The target is an ABM domain-containing protein, and the sequence used here may represent just one domain of it. The binding site is a mostly helical surface, bordered by strand and loop residues. The binder is a nanobody of 125 residues, and both chains are numbered sequentially, without an antibody numbering scheme. Every structure and effect described here is predicted, and none comes from measurement.

Target sequence: MFTRIVKMEFEKENIATFLANFELVKKKIRNFPGCTFLELYNDKNDETIFFTYSRWNDEADLENYRTSELFKKVWSETKPMFKTKAAAWSVDTLHSLK

Starting nanobody: QVQLVESGGGLVQTGGSLRLSCAASGRTFDLFIMGWFRQAPGKEREFVSSIIWSIGRTFYANSVKGRFTISRDNAKNTVYLQMNSLKAEDTAVYYCAAIDIENVVMKGTLDFQYWGQGTQVTVSS

In silico complex, binder last:
Amino acid sequence: MFTRIVKMEFEKENIATFLANFELVKKKIRNFPGCTFLELYNDKNDETIFFTYSRWNDEADLENYRTSELFKKVWSETKPMFKTKAAAWSVDTLHSLK
Amino acid sequence: QVQLVESGGGLVQTGGSLRLSCAASGRTFDLFIMGWFRQAPGKEREFVSSIIWSIGRTFYANSVKGRFTISRDNAKNTVYLQMNSLKAEDTAVYYCAAIDIENVVMKGTLDFQYWGQGTQVTVSS
Repeated sequence: MFTRIVKMEFEKENIATFLANFELVKKKIRNFPGCTFLELYNDKNDETIFFTYSRWNDEADLENYRTSELFKKVWSETKPMFKTKAAAWSVDTLHSLK
Repeated sequence: QVQLVESGGGLVQTGGSLRLSCAASGRTFDLFIMGWFRQAPGKEREFVSSIIWSIGRTFYANSVKGRFTISRDNAKNTVYLQMNSLKAEDTAVYYCAAIDIENVVMKGTLDFQYWGQGTQVTVSS
């Protein structure tokens, strides 16, 4: 099990459209085989900066998602709305505290 | 299938306040976003404010930021526009508008599908 973090920065005029698109697909992503957690964040100080935080059973499950028709549709609709190129990290949990 | 009814318009003096209401009825369970537009005589209709129903995220035109506040009441399927510090240039017919999730346009500007009949706001000096 590992965490995938994606940072996205949007043009201001695209924020509402991005949020609409996410509403349409969020449950499909969350229910994709191997996905165990999904949250979307908006930076408290810069309204244009968003993050997805997801957890996956293993890297093969994320790769299956990233090569899926679902991902291809989501990314093709989302990528043109970015102000800057998105960044992503696959990370291990070193410490987990309540 | 969504019907929108505005209320709360009227005559007010510069510096005054009004609260507009928009009640949604019909097939409202898929509402994504509701908003306010306005149109002055001889002008194009312009965006004023909007709110995403599920998360409460708000958007404002620059000309109204700090003076107008959009809010919602989920139980009543109603949005409000609190208009403070009104100016003569705020005089217009104000329209409530909505998008349900099935009518979302995936690219570019959101295309509002449902419109109310409008309510007149007149700001006099």

In the starting model, the nanobody's Phe32 in CDR1 and Ile52, Ile55 and Arg57 in CDR2 gather around the target's Leu19. Nearby, its Phe59 covers the target's Ile15 and Ala16, while CDR3 reaches from Ala16 to Leu24 and across to Glu77. Each variant is made from the running best and compared with it.

Glutamate in place of Gly108, in CDR3, is predicted to be damaging. The glycine only grazes the target's Thr17, yet with glutamate the nanobody cannot be placed reliably. A long, charged side chain may be hard to accommodate here, and the glycine stays.

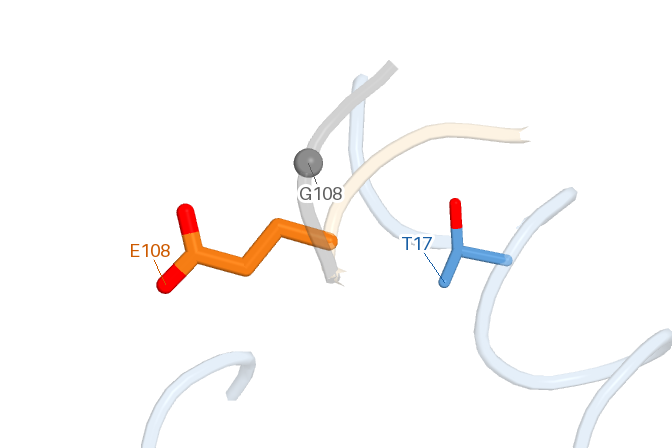
Glutamate in place of Gly108 near Thr17, with the old residue gray, the new one orange and target residues blue. In every panel, a dashed line is a polar contact in that particular model; some don't hold up in repeat predictions, and the text doesn't count them.

The next variant has leucine in place of Trp53 and phenylalanine in place of Arg57, both in CDR2, and serine in place of Val105 in CDR3. It is a better predicted binder and becomes the running best. Arg57 makes a hydrogen bond to the target's Asn42 and a salt bridge to Glu47. Phe57 gives these up but keeps the contact with Leu19 and lies against Ile15, Asn42 and Phe50, a largely nonpolar patch that plausibly suits a ring. Position 53 has no lasting contact either way, Ser105 brushes the target's Thr17, and the framework's Lys65 now sits near the target's like-charged Lys12. No single change can be credited.

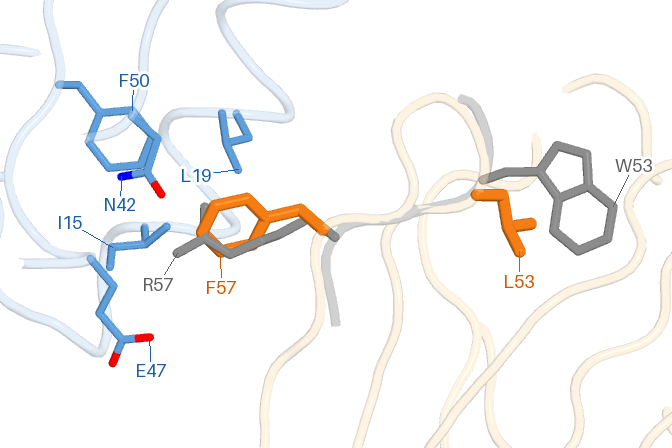
Phenylalanine in place of Arg57 and leucine in place of Trp53, with the target's Ile15, Leu19, Asn42, Glu47 and Phe50.

Tyrosine in place of Phe59, in CDR2, brings a large predicted loss. Phenylalanine rests on the target's Ile15 and Ala16, whereas the tyrosine variant has no dependable binding geometry. The added hydroxyl may lack room or a polar partner.

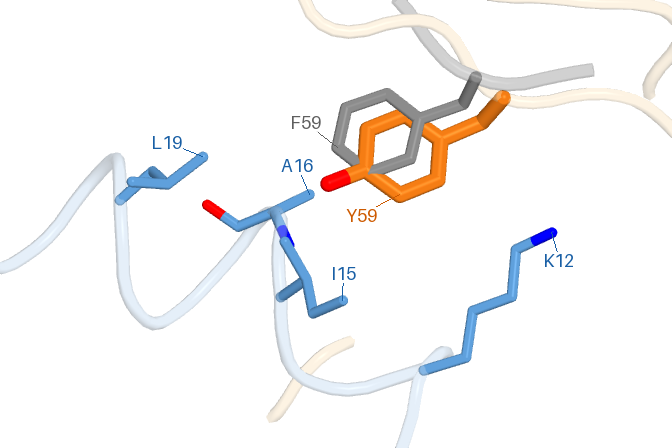
Tyrosine in place of Phe59, with the target's Lys12, Ile15, Ala16 and Leu19.

Tryptophan in place of Phe59 is also predicted to bind far worse. The fit against the target's Ile15 and Ala16 again gives way to an uncertain complex, suggesting that a larger ring does not suit the space. Phe59 is retained.

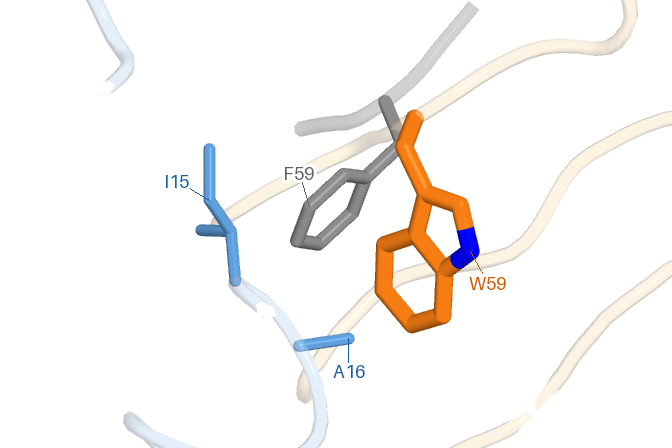
Tryptophan in place of Phe59, beside the target's Ile15 and Ala16.

Serine in place of Ile52, threonine in place of Ser54 and tyrosine in place of Leu110 are together expected to reduce affinity sharply. In the running best, Ile52 meets the target's Leu19, Ser54 skims Glu23, and Leu110 in CDR3 covers Ala16 and Thr17. The variant finds no settled position. Lost nonpolar contact at 52 could contribute, but the changes cannot be separated.

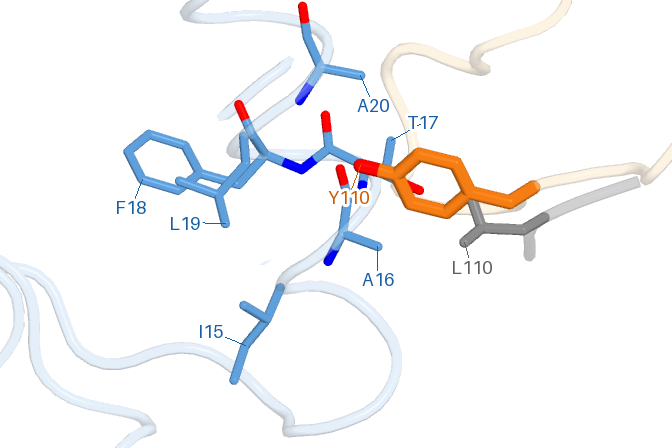
Tyrosine in place of Leu110, overlaid on the earlier design's pose, with target residues Ile15 through Ala20.

With leucine in place of Ile52, the nanobody is a poorer predicted binder. Both isomers contact the target's Leu19, so the contacts alone do not explain the loss. Isoleucine, which branches closer to the backbone, may fit better and is kept.

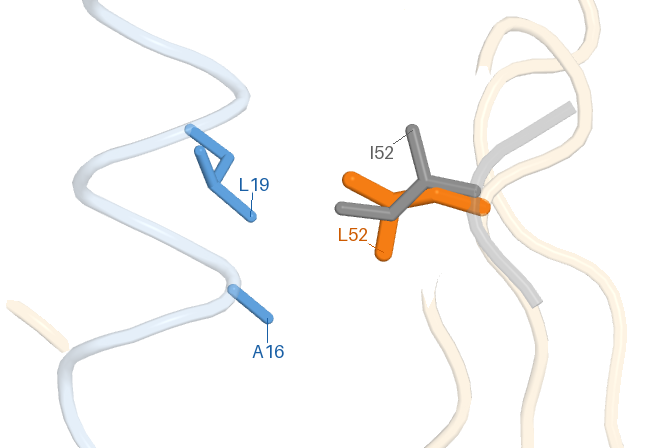
Leucine in place of Ile52, with the target's Ala16 and Leu19.

Tryptophan in place of Phe57 is predicted to be severely damaging. Phenylalanine nestles among the target's Ile15, Leu19, Asn42 and Phe50, but no trustworthy complex emerges with tryptophan. The double ring is probably too bulky, and Phe57 stays.

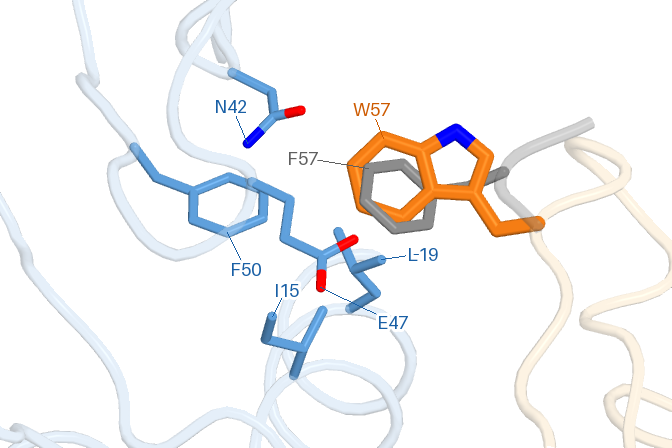
Tryptophan in place of Phe57, with the target's Ile15, Leu19, Asn42, Glu47 and Phe50.

Phenylalanine in place of Leu110 is predicted to be advantageous and is carried forward. Leucine contacts the target's Ala16 and Thr17, while phenylalanine keeps only Ala16, and the nanobody's Met106 loses its contact with Asn21. These contacts do not account for the gain, although a flat ring may cover the small alanine well or help support CDR3.

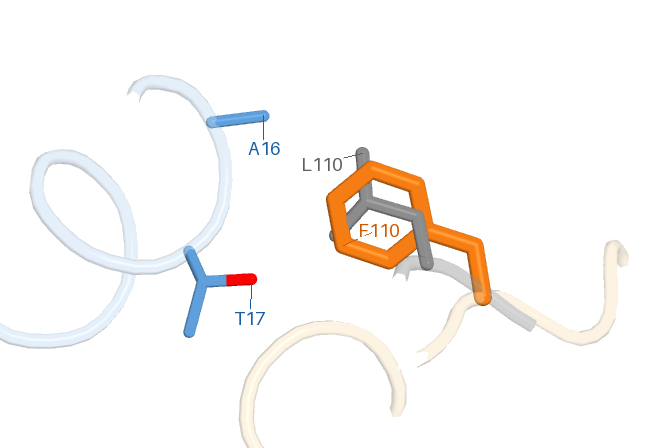
Phenylalanine in place of Leu110, with the target's Ala16 and Thr17.

Combining valine in place of Phe59, proline in place of Ile101 and threonine in place of Val104 gives a large predicted loss. The original residues span the target's helix: Phe59 at Ile15 and Ala16, and the CDR3 pair at Ala20, with Ile101 extending to Glu23 and Leu24. The variant cannot be positioned with confidence, perhaps because it sheds nonpolar surface at both ends of the site.

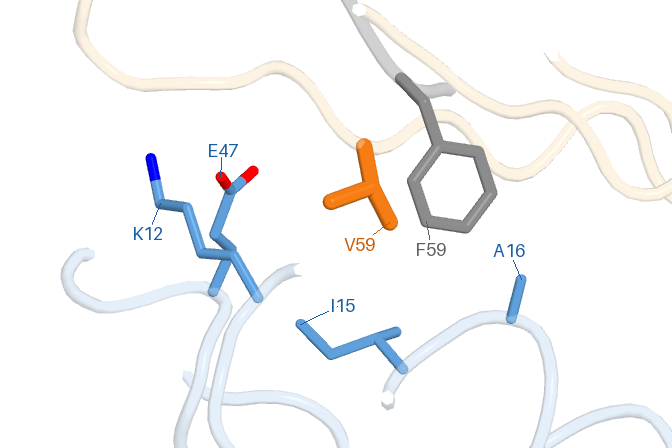
Valine in place of Phe59, with the target's Lys12, Ile15, Ala16 and Glu47.

A variant with asparagine in place of Ile33, leucine in place of Phe57 and aspartate in place of Phe110 is a much poorer predicted binder. Its placement is unresolved. Ile33, in CDR1, lightly touches the target's Ala16 and Phe110 rests on it, so polar replacements would face a methyl group that offers no hydrogen bond. Removing the ring from beside the target's Phe50 may add to the cost.

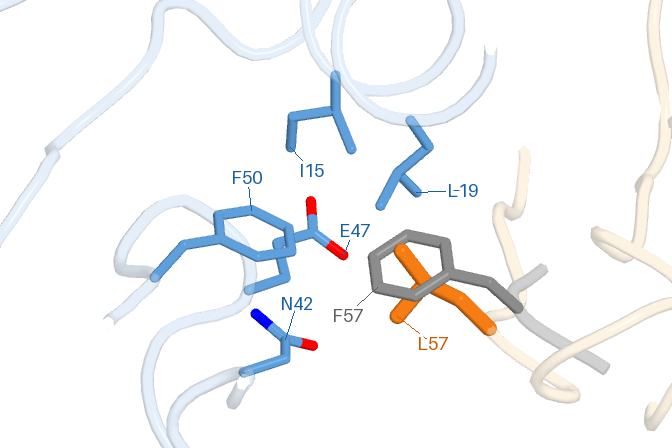
Leucine in place of Phe57, with the target's Ile15, Leu19, Asn42, Glu47 and Phe50.

Glutamine in place of Phe32, leucine in place of Phe57 and valine in place of Gly108 are expected to reduce affinity greatly. Both rings that flank the target's Leu19 are gone, as is the glycine near Thr17, and the modelled complex is unreliable. Leu57 again comes with other changes, so its own effect is unknown.

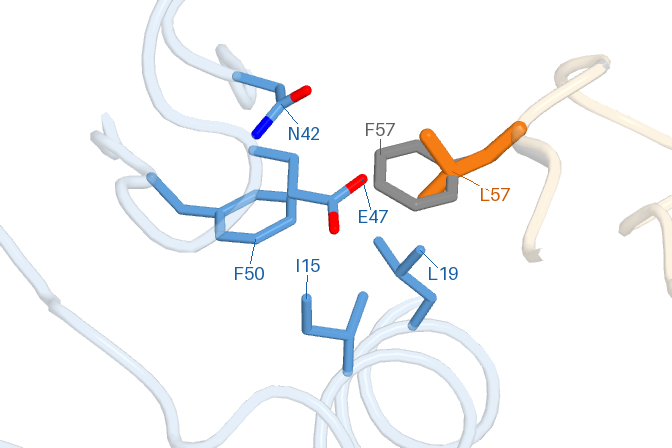
Leucine in place of Phe57, overlaid on the earlier design's pose, with the target's Ile15, Leu19, Asn42, Glu47 and Phe50.

Leucine in place of Phe32, on its own, is predicted to bind far worse. Phenylalanine spreads over the target's Leu19, Ala20 and Glu23, while leucine yields no well-defined complex. Nonpolar character alone seems insufficient without the breadth of the ring, so Phe32 remains.

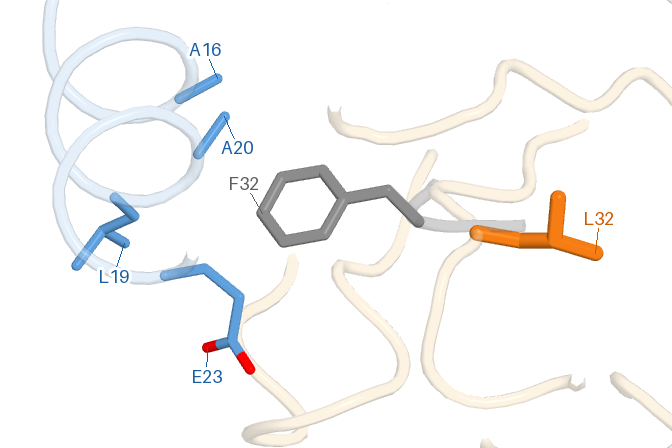
Leucine in place of Phe32, with the target's Ala16, Leu19, Ala20 and Glu23.

Alanine in place of Ser54, in CDR2, is predicted to be strongly damaging. The serine's light contact with the target's Glu23 disappears, while the nanobody's Met106 gains one with Glu77. So small a shift hardly explains the size of the loss, though the hydroxyl may matter near the carboxylate or in shaping the loop. Serine is kept.

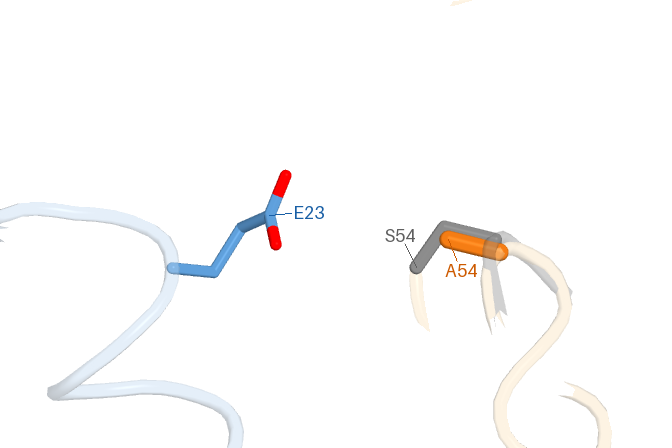
Alanine in place of Ser54, near the target's Glu23.

Proline in place of Gly108 is expected to enhance affinity, and this variant becomes the running best. The residue itself merely trades a glancing contact with the target's Thr17 for one with Glu13. Elsewhere, the nanobody's Ser54 gains a hydrogen bond to Glu23, and its Met106 forms a backbone hydrogen bond to Asn21 and leans on Glu77. Proline restricts the backbone and may hold CDR3 in a shape that suits the helix.

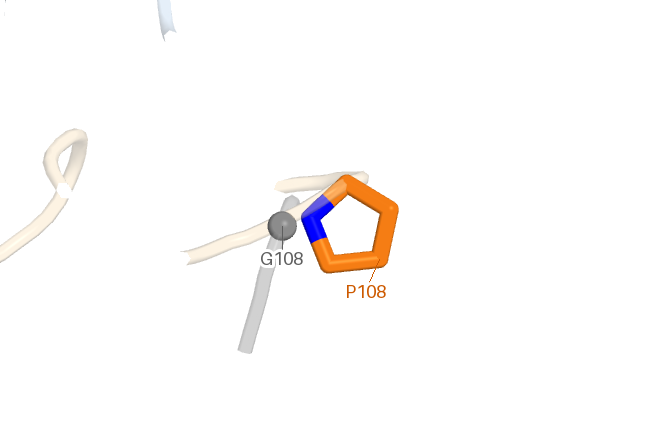
Proline in place of Gly108, with no target residue close enough to be drawn.

A large predicted loss follows from threonine in place of Ile101. Isoleucine lies across the target's Ala20, Glu23 and Leu24, and with threonine the binding arrangement becomes uncertain. Both residues branch near the backbone, which suggests that isoleucine's greater length and nonpolar surface are what count. Ile101 stays.

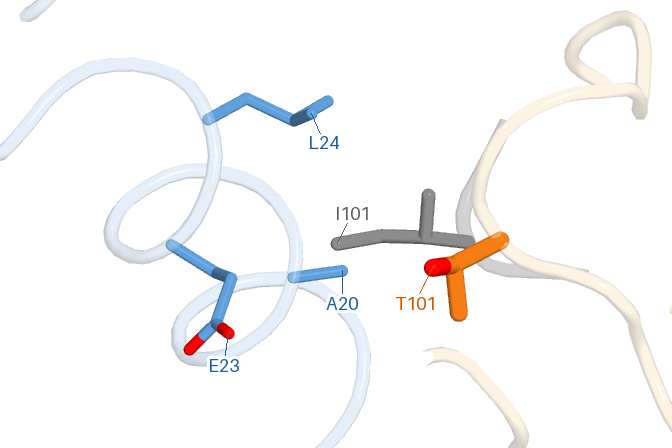
Threonine in place of Ile101, overlaid on the earlier design's pose, with the target's Ala20, Glu23 and Leu24.

Threonine in place of Met106 is predicted to be tolerated, with about the same result as the running best. Methionine's backbone hydrogen bond to the target's Asn21 and its contact with Glu77 both vanish, and threonine makes no persistent contact. These interactions appear dispensable, but with no gain, methionine is retained.

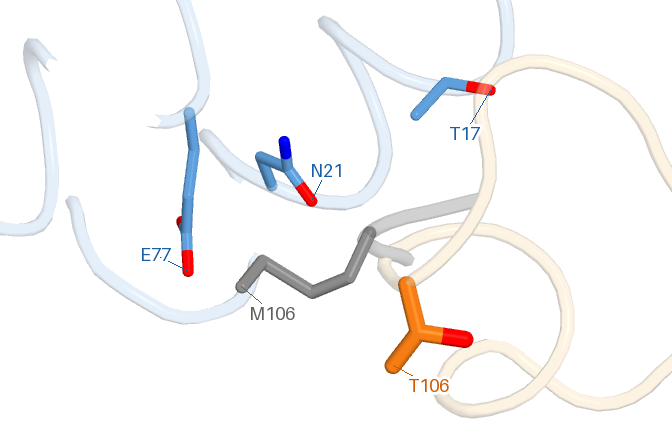
Threonine in place of Met106, with the target's Thr17, Asn21 and Glu77.

Valine in place of Phe59, this time alone, makes a much poorer predicted binder. Valine fails to cover the target's Ile15 and Ala16 and only brushes Lys12, and the hydrogen bond from the nanobody's Ser54 to Glu23 is lost. Taken with tyrosine and tryptophan, this points to a space closely matched to phenylalanine.

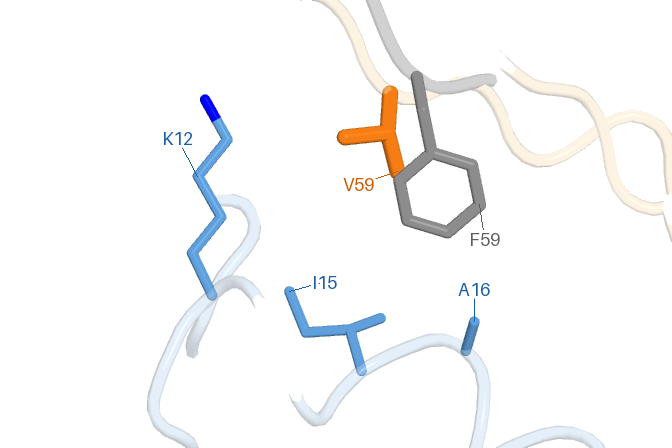
Valine in place of Phe59, with the target's Lys12, Ile15 and Ala16.

With tryptophan in place of both Phe32 and Ile101, and glutamine in place of Ser105, the nanobody is predicted to bind far worse. In the running best, Phe32 and Ile101 both meet the target's Ala20, and Ser105 hydrogen bonds to Asn21. The variant settles into no convincing position. Enlarging all three may crowd the helix, though no one change can be blamed.

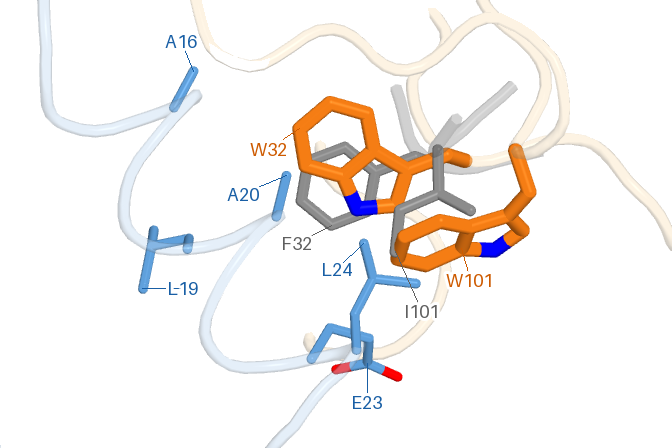
Tryptophan in place of Ile101 and Phe32, with the target's Ala16, Leu19, Ala20, Glu23 and Leu24.

Threonine in place of Ser105, tyrosine in place of Thr109 and glycine in place of Phe110, all in CDR3, give a predicted loss. Thr105 rests against the target's Ala20 and Asn21 without serine's hydrogen bond. Tyr109 skims Glu13, Ala16 and Thr17, where threonine had no regular contact, and Gly110 leaves Ala16. The nanobody's Phe32 gains contact with Glu23, but Ser54 and Met106 lose their hydrogen bonds and Met106 leaves Glu77. The new contacts apparently do not make up for the old, and the variant is set aside.

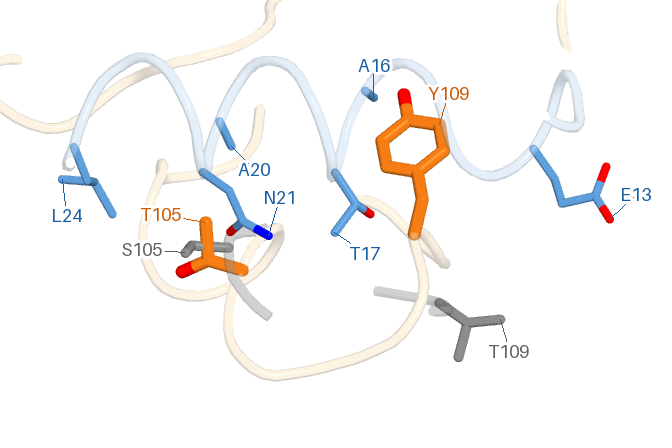
Threonine in place of Ser105 and tyrosine in place of Thr109, with the target's Glu13, Ala16, Thr17, Ala20, Asn21 and Leu24.

The best design overall carries Leu53, Phe57, Ser105, Pro108 and Phe110. It is a far better predicted binder than the starting nanobody, and its interface is modelled with confidence.

Final nanobody: QVQLVESGGGLVQTGGSLRLSCAASGRTFDLFIMGWFRQAPGKEREFVSSIILSIGFTFYANSVKGRFTISRDNAKNTVYLQMNSLKAEDTAVYYCAAIDIENVSMKPTFDFQYWGQGTQVTVSS

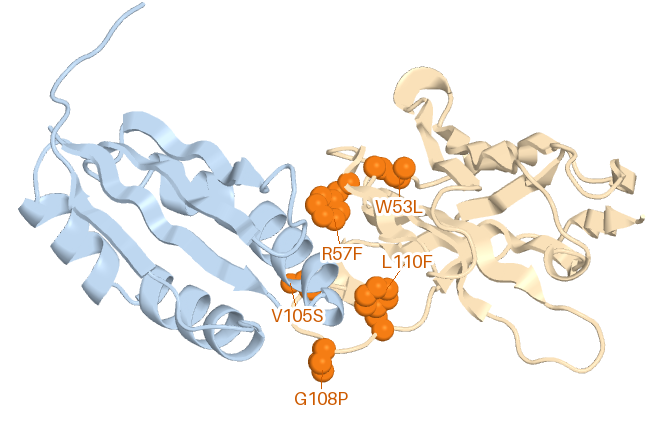
The whole final complex, with the target pale blue, the nanobody pale orange and side chains that differ from the start as orange spheres.

Against this target, the predictions favor closely fitted nonpolar side chains along the helix face formed by Ile15, Ala16, Leu19, Ala20 and Leu24. On the nanobody, that means phenylalanine at 32 over Leu19 and Ala20, at 57 between Ile15, Leu19 and Phe50, at 59 over Ile15 and Ala16, and at 110 over Ala16. Isoleucine is preferred at 52 beside Leu19 and at 101 toward Leu24. Ser54 supplies a small polar partner for the target's Glu23, and Pro108 probably steadies CDR3. The nanobody's Ser105 bonds to Asn21, though its value is never isolated, and position 106 appears more forgiving.

The predictions argue against tryptophan at 57, any of the tested replacements at 59, leucine at 32 or 52, alanine at 54, threonine at 101 and glutamate at 108. On this surface they favor the right size and shape at each position over added bulk.